Mutating a minibinder against a Methanohalophilus acyltransferase

The target is an acyltransferase from Methanohalophilus, possibly a single domain of it.

Target sequence: MRGVNIGNNVYVGYDVVFDRIHPELITVGDYSEIGDKCIISAHSRGTLTTRHAYPRKMEPIEIGSGVSITPGCIIIQGVTIGNDSIIGVGSVVSRDIPPNSLAMGYPARVIKKIGKEEQDKES

Starting binder sequence: MNLSELPEKFSSSFMNVFEDLVKIGMDVNIAARAAFNFAMNKYKKEVELFEDFFLRKRKEVRGRKFKTPEEVKEFDKEMREELKKEVEKALQ

This is the structural model for those sequences.
Amino acid sequence: MRGVNIGNNVYVGYDVVFDRIHPELITVGDYSEIGDKCIISAHSRGTLTTRHAYPRKMEPIEIGSGVSITPGCIIIQGVTIGNDSIIGVGSVVSRDIPPNSLAMGYPARVIKKIGKEEQDKES
Amino acid sequence: MNLSELPEKFSSSFMNVFEDLVKIGMDVNIAARAAFNFAMNKYKKEVELFEDFFLRKRKEVRGRKFKTPEEVKEFDKEMREELKKEVEKALQ
């Protein structure tokens, strides 16, 4: 994970691919877990025929603290995943995920807030 | 937070998230790992006071092959009792 900004006690699974061109654009907060076979890409580019419609983007990926990215996920450039959020298996995250959220799908969508116990309630 | 409350608060956070994840169809082992990480970060300050304990338990969750949600509940119950003892020693 050379060049990736990784916090303390982070677990990175088997066969995880970090952006090889701009790993410094990727940040992973403390206690987070990146599951097996995830792809975390801080850049994209169009093909020669679509380059004008899909310009190259090199934008930071910020994965917060206590985030669990379960196996097989793809995280696209410019995404921020808030603290204490959980990304469901095989999801493609193409937009920001707020904190304390369970998100999943292709594209990933927030399904519910998590960690809101009775004492944390509607308060 | 009063440290004597940590065992119950950590356990509640862990199991509530775990149950939510299982309810939507997540594999029991993946759900247990994610829920444990969530709880560790939620109570990061208290976890740091007992870091060796919690890192050992995180490793146990990753190394176990839970077959049912009830096995995770049993793990949680055992961990909660062990954590109560750790907290009591720290307060003495």

All structures and binding outcomes here are computed predictions, with no measured affinities behind them.

Would the D20L+I30V variant bind less well than the template, meaning the best design so far? Yes, it is predicted to bind far less well. In the starting binder, D20 in helix 1 forms a salt bridge with target K112, and I30 in helix 2 rests against target T70, P71 and V89. Leucine removes the charge and valine shortens the reach, but the variant cannot be placed reliably, and either mutation could be responsible.

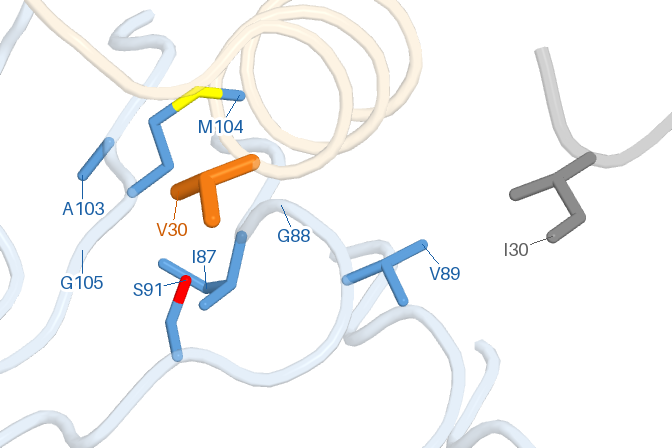
I30V, overlaid on the template's pose, with the old side chain gray, the new one orange and target residues including G88, V89 and M104 blue. Here and below, any dashes link polar atoms that lie close in one sampled model; the text counts only contacts that most of the models share.

Is V17Q expected to enhance or reduce affinity? It is expected to reduce it. Helix 1's V17 only grazes target I86 and G115, whereas glutamine lies against I86 and I114. Despite some gains elsewhere, the binder's I24, M26 and I30 lose their contacts with target M104, T70 and P71, respectively. The longer, polar side chain may unsettle this hydrophobic patch.

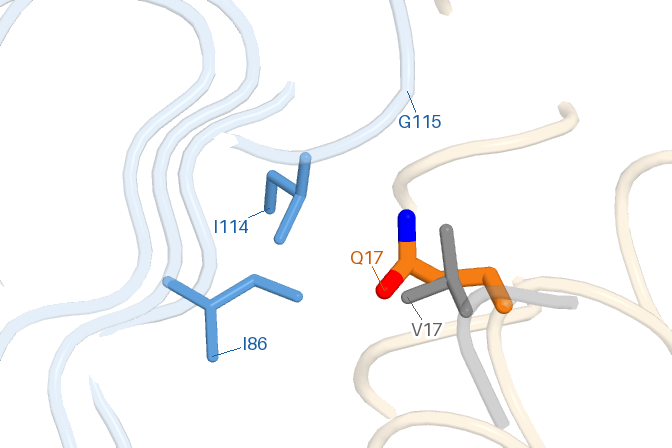
V17Q with target I86, I114 and G115.

Would I30L hurt how this binder sticks to the target? Yes, it is predicted to hurt. Leucine keeps isoleucine's contact with target P71 but loses T70 and V89. The two side chains are the same size, so their different branching probably changes the fit in this template.

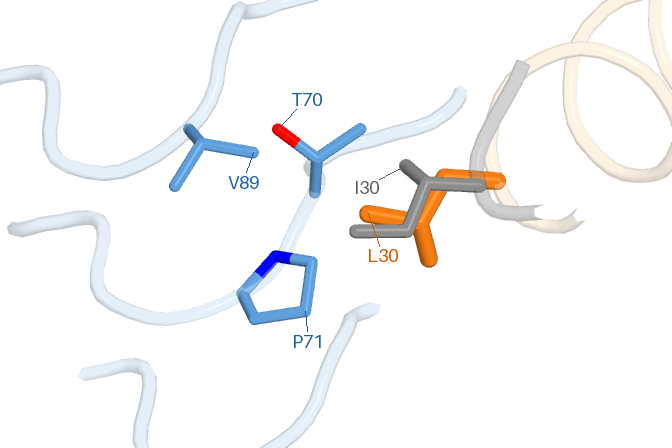
I30L with target T70, P71 and V89.

Is R33K+R62W tolerated without loss of affinity? No, the predicted loss is large, and no dependable complex emerges. The binder's R33 in helix 2 and R62 in helix 3 both form salt bridges with target E33, and R62 also lies against and hydrogen-bonds to target Y11. Lysine offers fewer hydrogen-bond donors and tryptophan has no charge, so either could weaken this cluster.

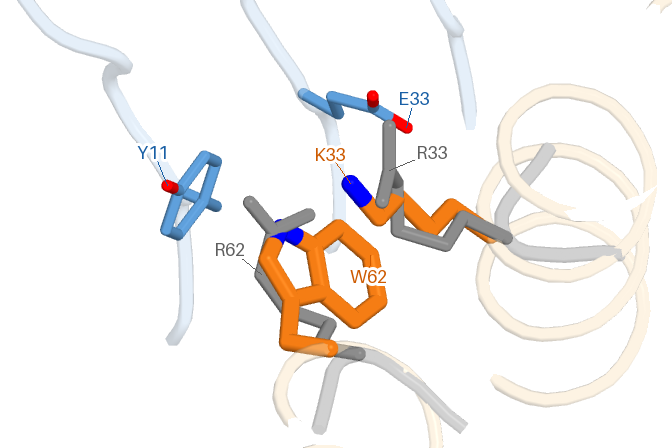
R62W and R33K with target Y11 and E33.

Would the N16Q+N37Q variant bind less well than the template? Yes, much less well in the prediction, with its position on the target uncertain. Helix 1's N16 has no lasting target contact, while helix 2's N37 hydrogen-bonds to target E33. An extra methylene could push that amide out of register, though the mutations are not tested apart.

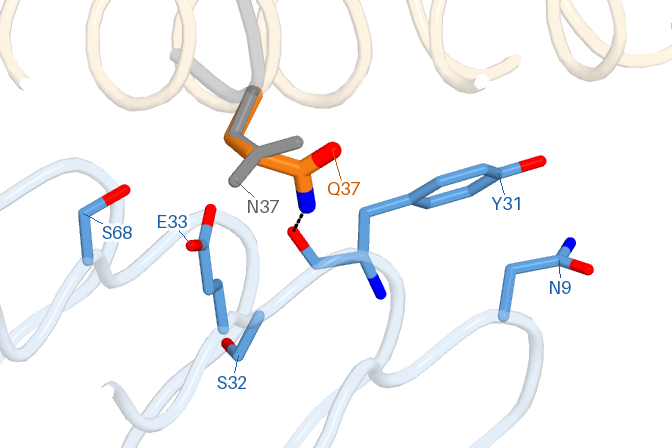
N37Q with target residues including Y31, E33 and S68.

Is D20E expected to be affinity-enhancing or affinity-reducing? It is expected to be enhancing, and this variant becomes the template. Glutamate keeps the salt bridge with target K112 and adds a hydrogen bond to the backbone of target G115. The extra reach apparently outweighs the binder's losses, namely K42's bond to that same backbone and M26's contact with target T70.

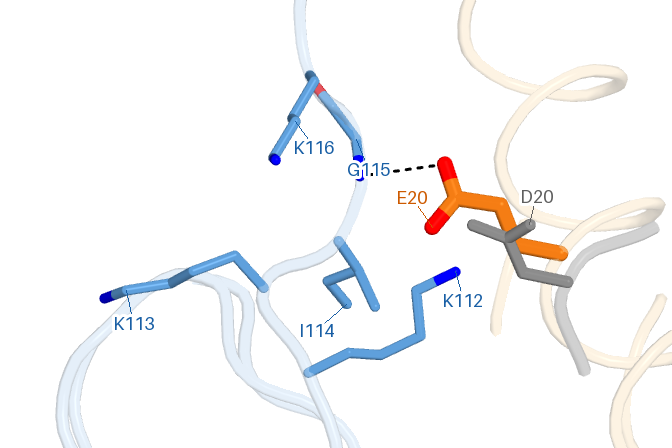
D20E with target K112 through K116.

Would L21E+I24V+M26H+A34L hurt binding? Yes, it is predicted to hurt badly, leaving no trustworthy binding mode. In the template, helix 1's L21 covers target I86 and L102, I24 meets L102, loop residue M26 brushes both, and helix 2's A34 sits against I86. A charge on this greasy surface or extra bulk at position 34 could be costly, but no single mutation can be blamed.

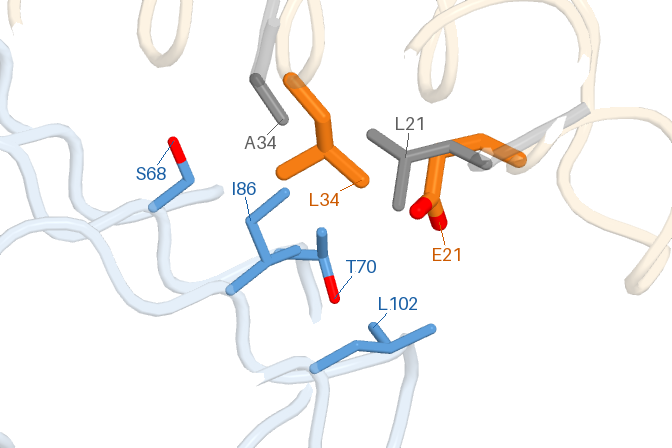
A34L and L21E with target S68, T70, I86 and L102.

Is K23E+I24S+I30L+L49K tolerated without loss of affinity? Yes, predicted affinity even improves, and all four mutations enter the template. Binder positions 23 in helix 1 and 49 in helix 2 have no stable target contact before or after. S24 largely gives up isoleucine's hold on target L102, and L30 keeps target T70 and P71 but not V89. The binder's E20 trades its salt bridge with target K112 for contact with I114. These contacts do not explain the gain, and since I30L alone scores as harmful, its effect may depend on its companions.

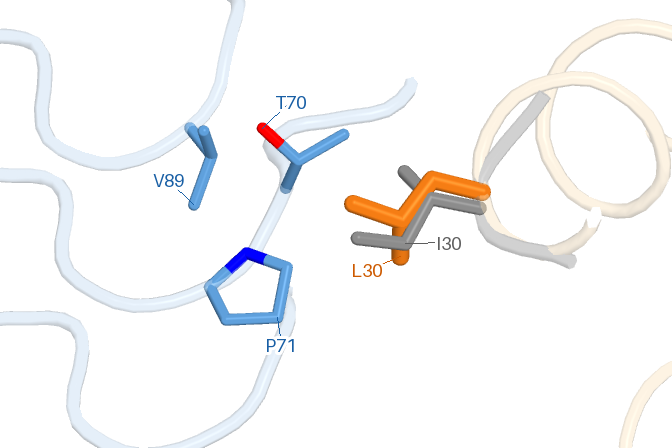
I30L with target T70, P71 and V89.

Would the E20D+K49L+E51K+L55I variant bind less well than the template? Yes, by a wide predicted margin. D20 regains target K112 but loses I114 and G115, while position 49 still makes no steady contact. In helix 3, E51's hydrogen bond and L55's close contact with target N9 both dwindle to a light touch. The binder's E48 gains a hydrogen bond to target Y31, apparently too little to offset loosening at both sites.

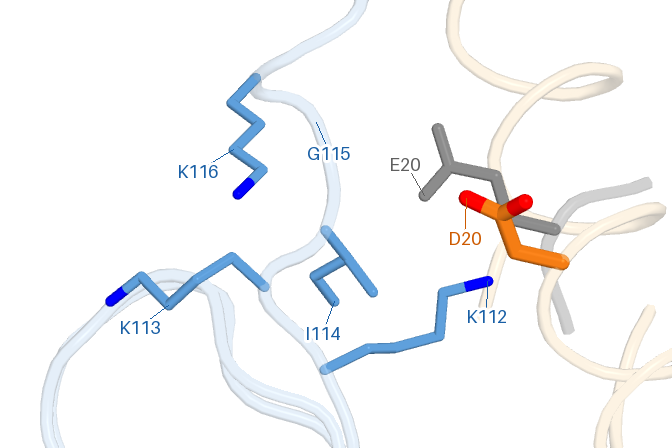
E20D with target K112 through K116.

Is E20R+M26L expected to enhance or reduce affinity? It is expected to reduce it sharply, and the variant finds no convincing placement. Arginine replaces the glutamate that meets target I114 and G115, putting a positive charge near target K112. Repulsion is plausible, but M26L, at a loop position that only skims target I86 and L102, may contribute.

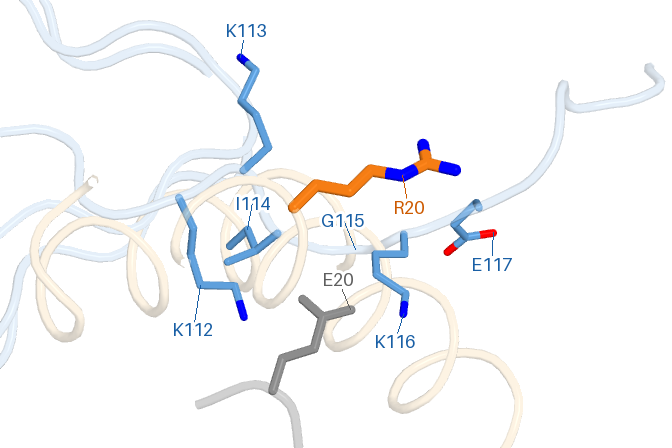
E20R, overlaid on the template's pose, with target K112 through E117.

Would L55N hurt how the binder sticks? Yes, it is predicted to. Asparagine turns leucine's snug contact with target N9 into a hydrogen bond, while the binder's E20 and K44 ease away from target I114 and D30, and R62 loses its hydrogen bond to target Y11. Leucine's shape seems to matter more here than a polar match.

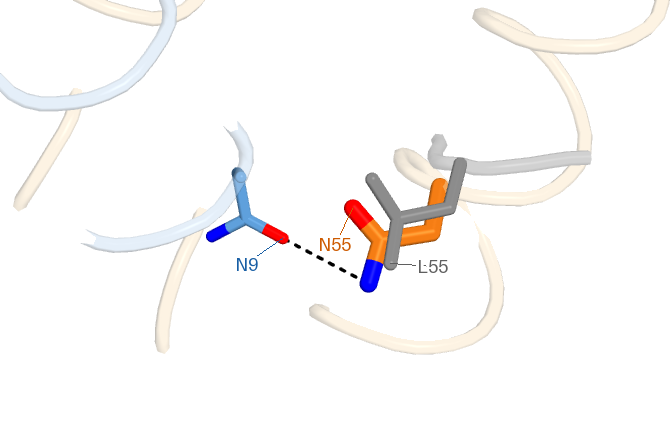
L55N with target N9.

Is E20D+L55R tolerated without loss of affinity? No, computed affinity falls steeply. Aspartate again exchanges target I114 and G115 for K112. R55 makes no lasting contact where leucine meets target N9, and the binder's E51 loses its hydrogen bond to N9 too. A new contact between binder N41 and target Y31 does not appear to compensate, and either mutation may contribute to the loss.

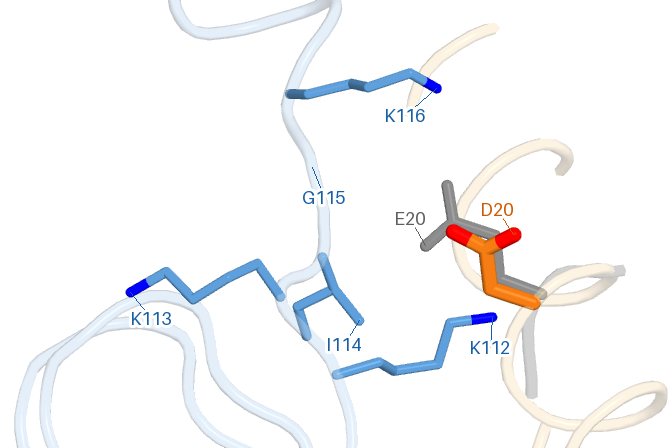
E20D with target K112 through K116.

Would the L30Y variant bind less well than the template? Yes, it is modelled to bind far less well. Tyrosine keeps target T70 and P71 and adds V89, while the binder's E20 loses target I114. The contacts alone hardly explain so large a drop, but the ring may be too bulky for the site.

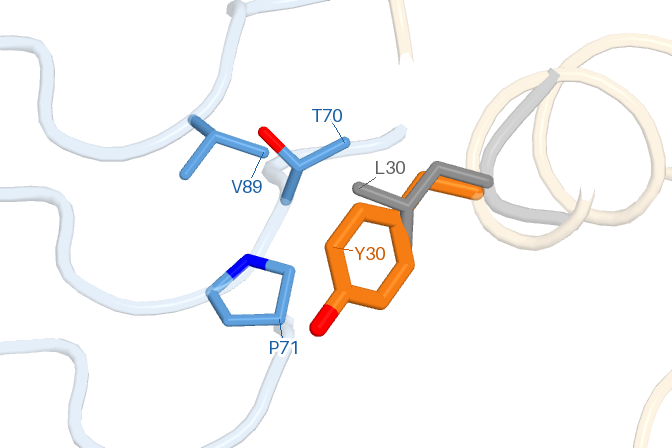
L30Y with target T70, P71 and V89.

Is E48Q+E51A expected to be affinity-enhancing or affinity-reducing? It is expected to be reducing. Position 48 in helix 2 only brushes target Y31 with either side chain, whereas alanine at 51 cannot keep the hydrogen bond to target N9. The binder's K44 also sits less closely against target D30. The missing bond is a plausible cause, though the lost negative charges could matter too.

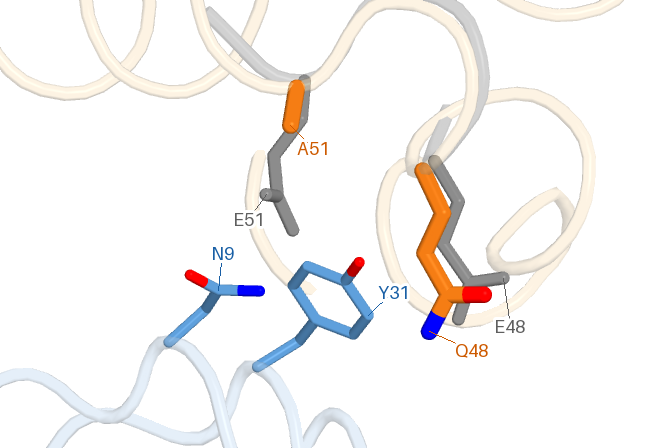
E51A and E48Q with target N9 and Y31.

Would E20N hurt binding? Yes, it is predicted to hurt. Asparagine leans on and hydrogen-bonds to target K112, and the binder's S24 bonds to K112 as well, but glutamate's contacts with target I114 and G115 disappear. Like aspartate, asparagine seems too short to reach them.

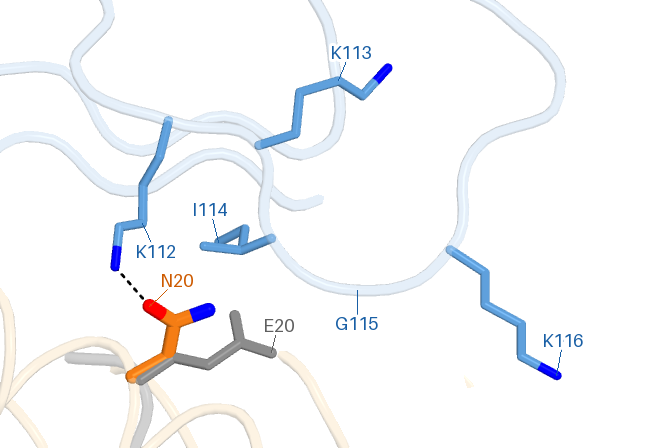
E20N with target K112 through K116.

Is E46K+V61I tolerated without loss of affinity? Yes, predicted affinity improves, and both mutations join the template. Helix 2's E46 has no regular partner, but lysine hydrogen-bonds to the backbone of target S123. Position 61 in helix 3 lacks a steady contact either way. The binder's N16 gains a hydrogen bond, and K42 a salt bridge, with target E118. Added positive charge may suit the target's acidic tail, although V61I could also contribute.

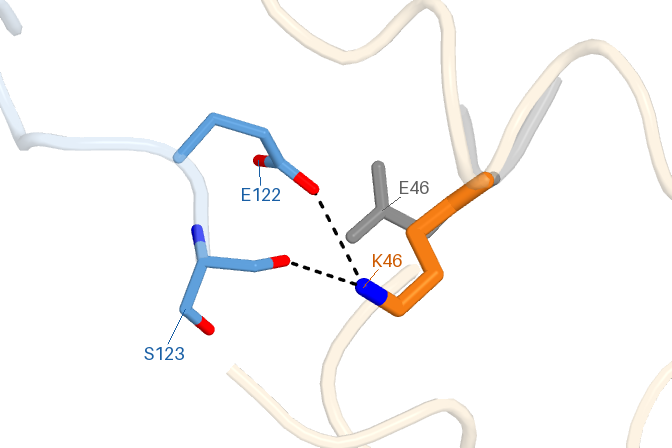
E46K with target E122 and S123.

Would the R33Q+A34F variant bind less well than the template? Yes, far less well by prediction, with no reliable docking arrangement. In this template, helix 2's R33 only grazes target E33 and S68, while A34 fits against target I86. Phenylalanine may crowd that space, and glutamine removes a charge near an acidic residue. Their effects cannot be separated.

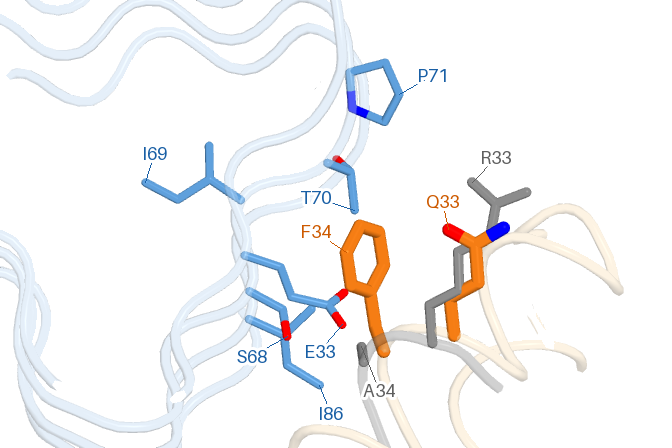
A34F and R33Q with target residues including E33, S68 and I86.

The best design overall carries D20E+K23E+I24S+I30L+E46K+L49K+V61I. It has a confidently modelled interface and is predicted to bind far better than the starting binder.

Final binder sequence: MNLSELPEKFSSSFMNVFEELVESGMDVNLAARAAFNFAMNKYKKKVEKFEDFFLRKRKEIRGRKFKTPEEVKEFDKEMREELKKEVEKALQ

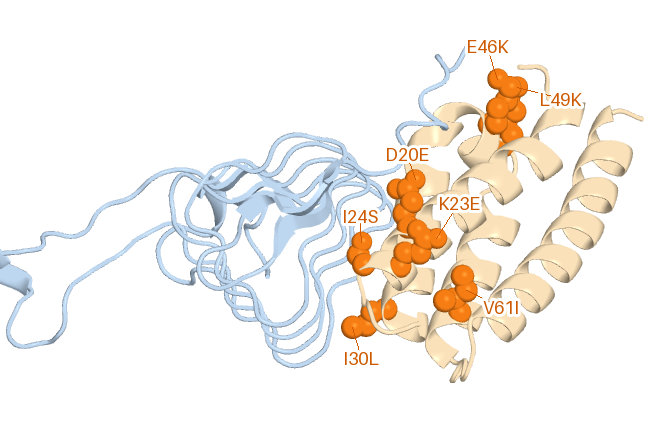
The final complex, with the target pale blue, the binder pale orange and side chains that differ from the start as orange spheres.

For this target, the predictions favor a hydrophobic patch bordered by well-placed polar groups. Binder L21 and a small A34 cover target I86, with L21 also meeting L102. A medium aliphatic side chain at binder position 30 fits target T70 and P71, and F38 lies against target D84 and I114. Glutamate is the favored residue at binder position 20, where it reaches target I114 and the G115 backbone.

On the polar side, the modelled interface uses binder N37 and R62 at target E33, N41 at target S65 and D84, and K44 at target D30. Binder M40 and V47 lean on target Y31, while E51, L55 and R58 hold target N9. Lysines at binder positions 42 and 46 engage the target's tail.

The predictions argue against glutamine at binder position 17, shorter side chains at 20, tyrosine at 30 and asparagine at 55. With less certainty, because these mutations come only in groups, they also disfavor arginine at 20, a charge at 21, bulk at 34 and replacing R33, N37, E51 or R62.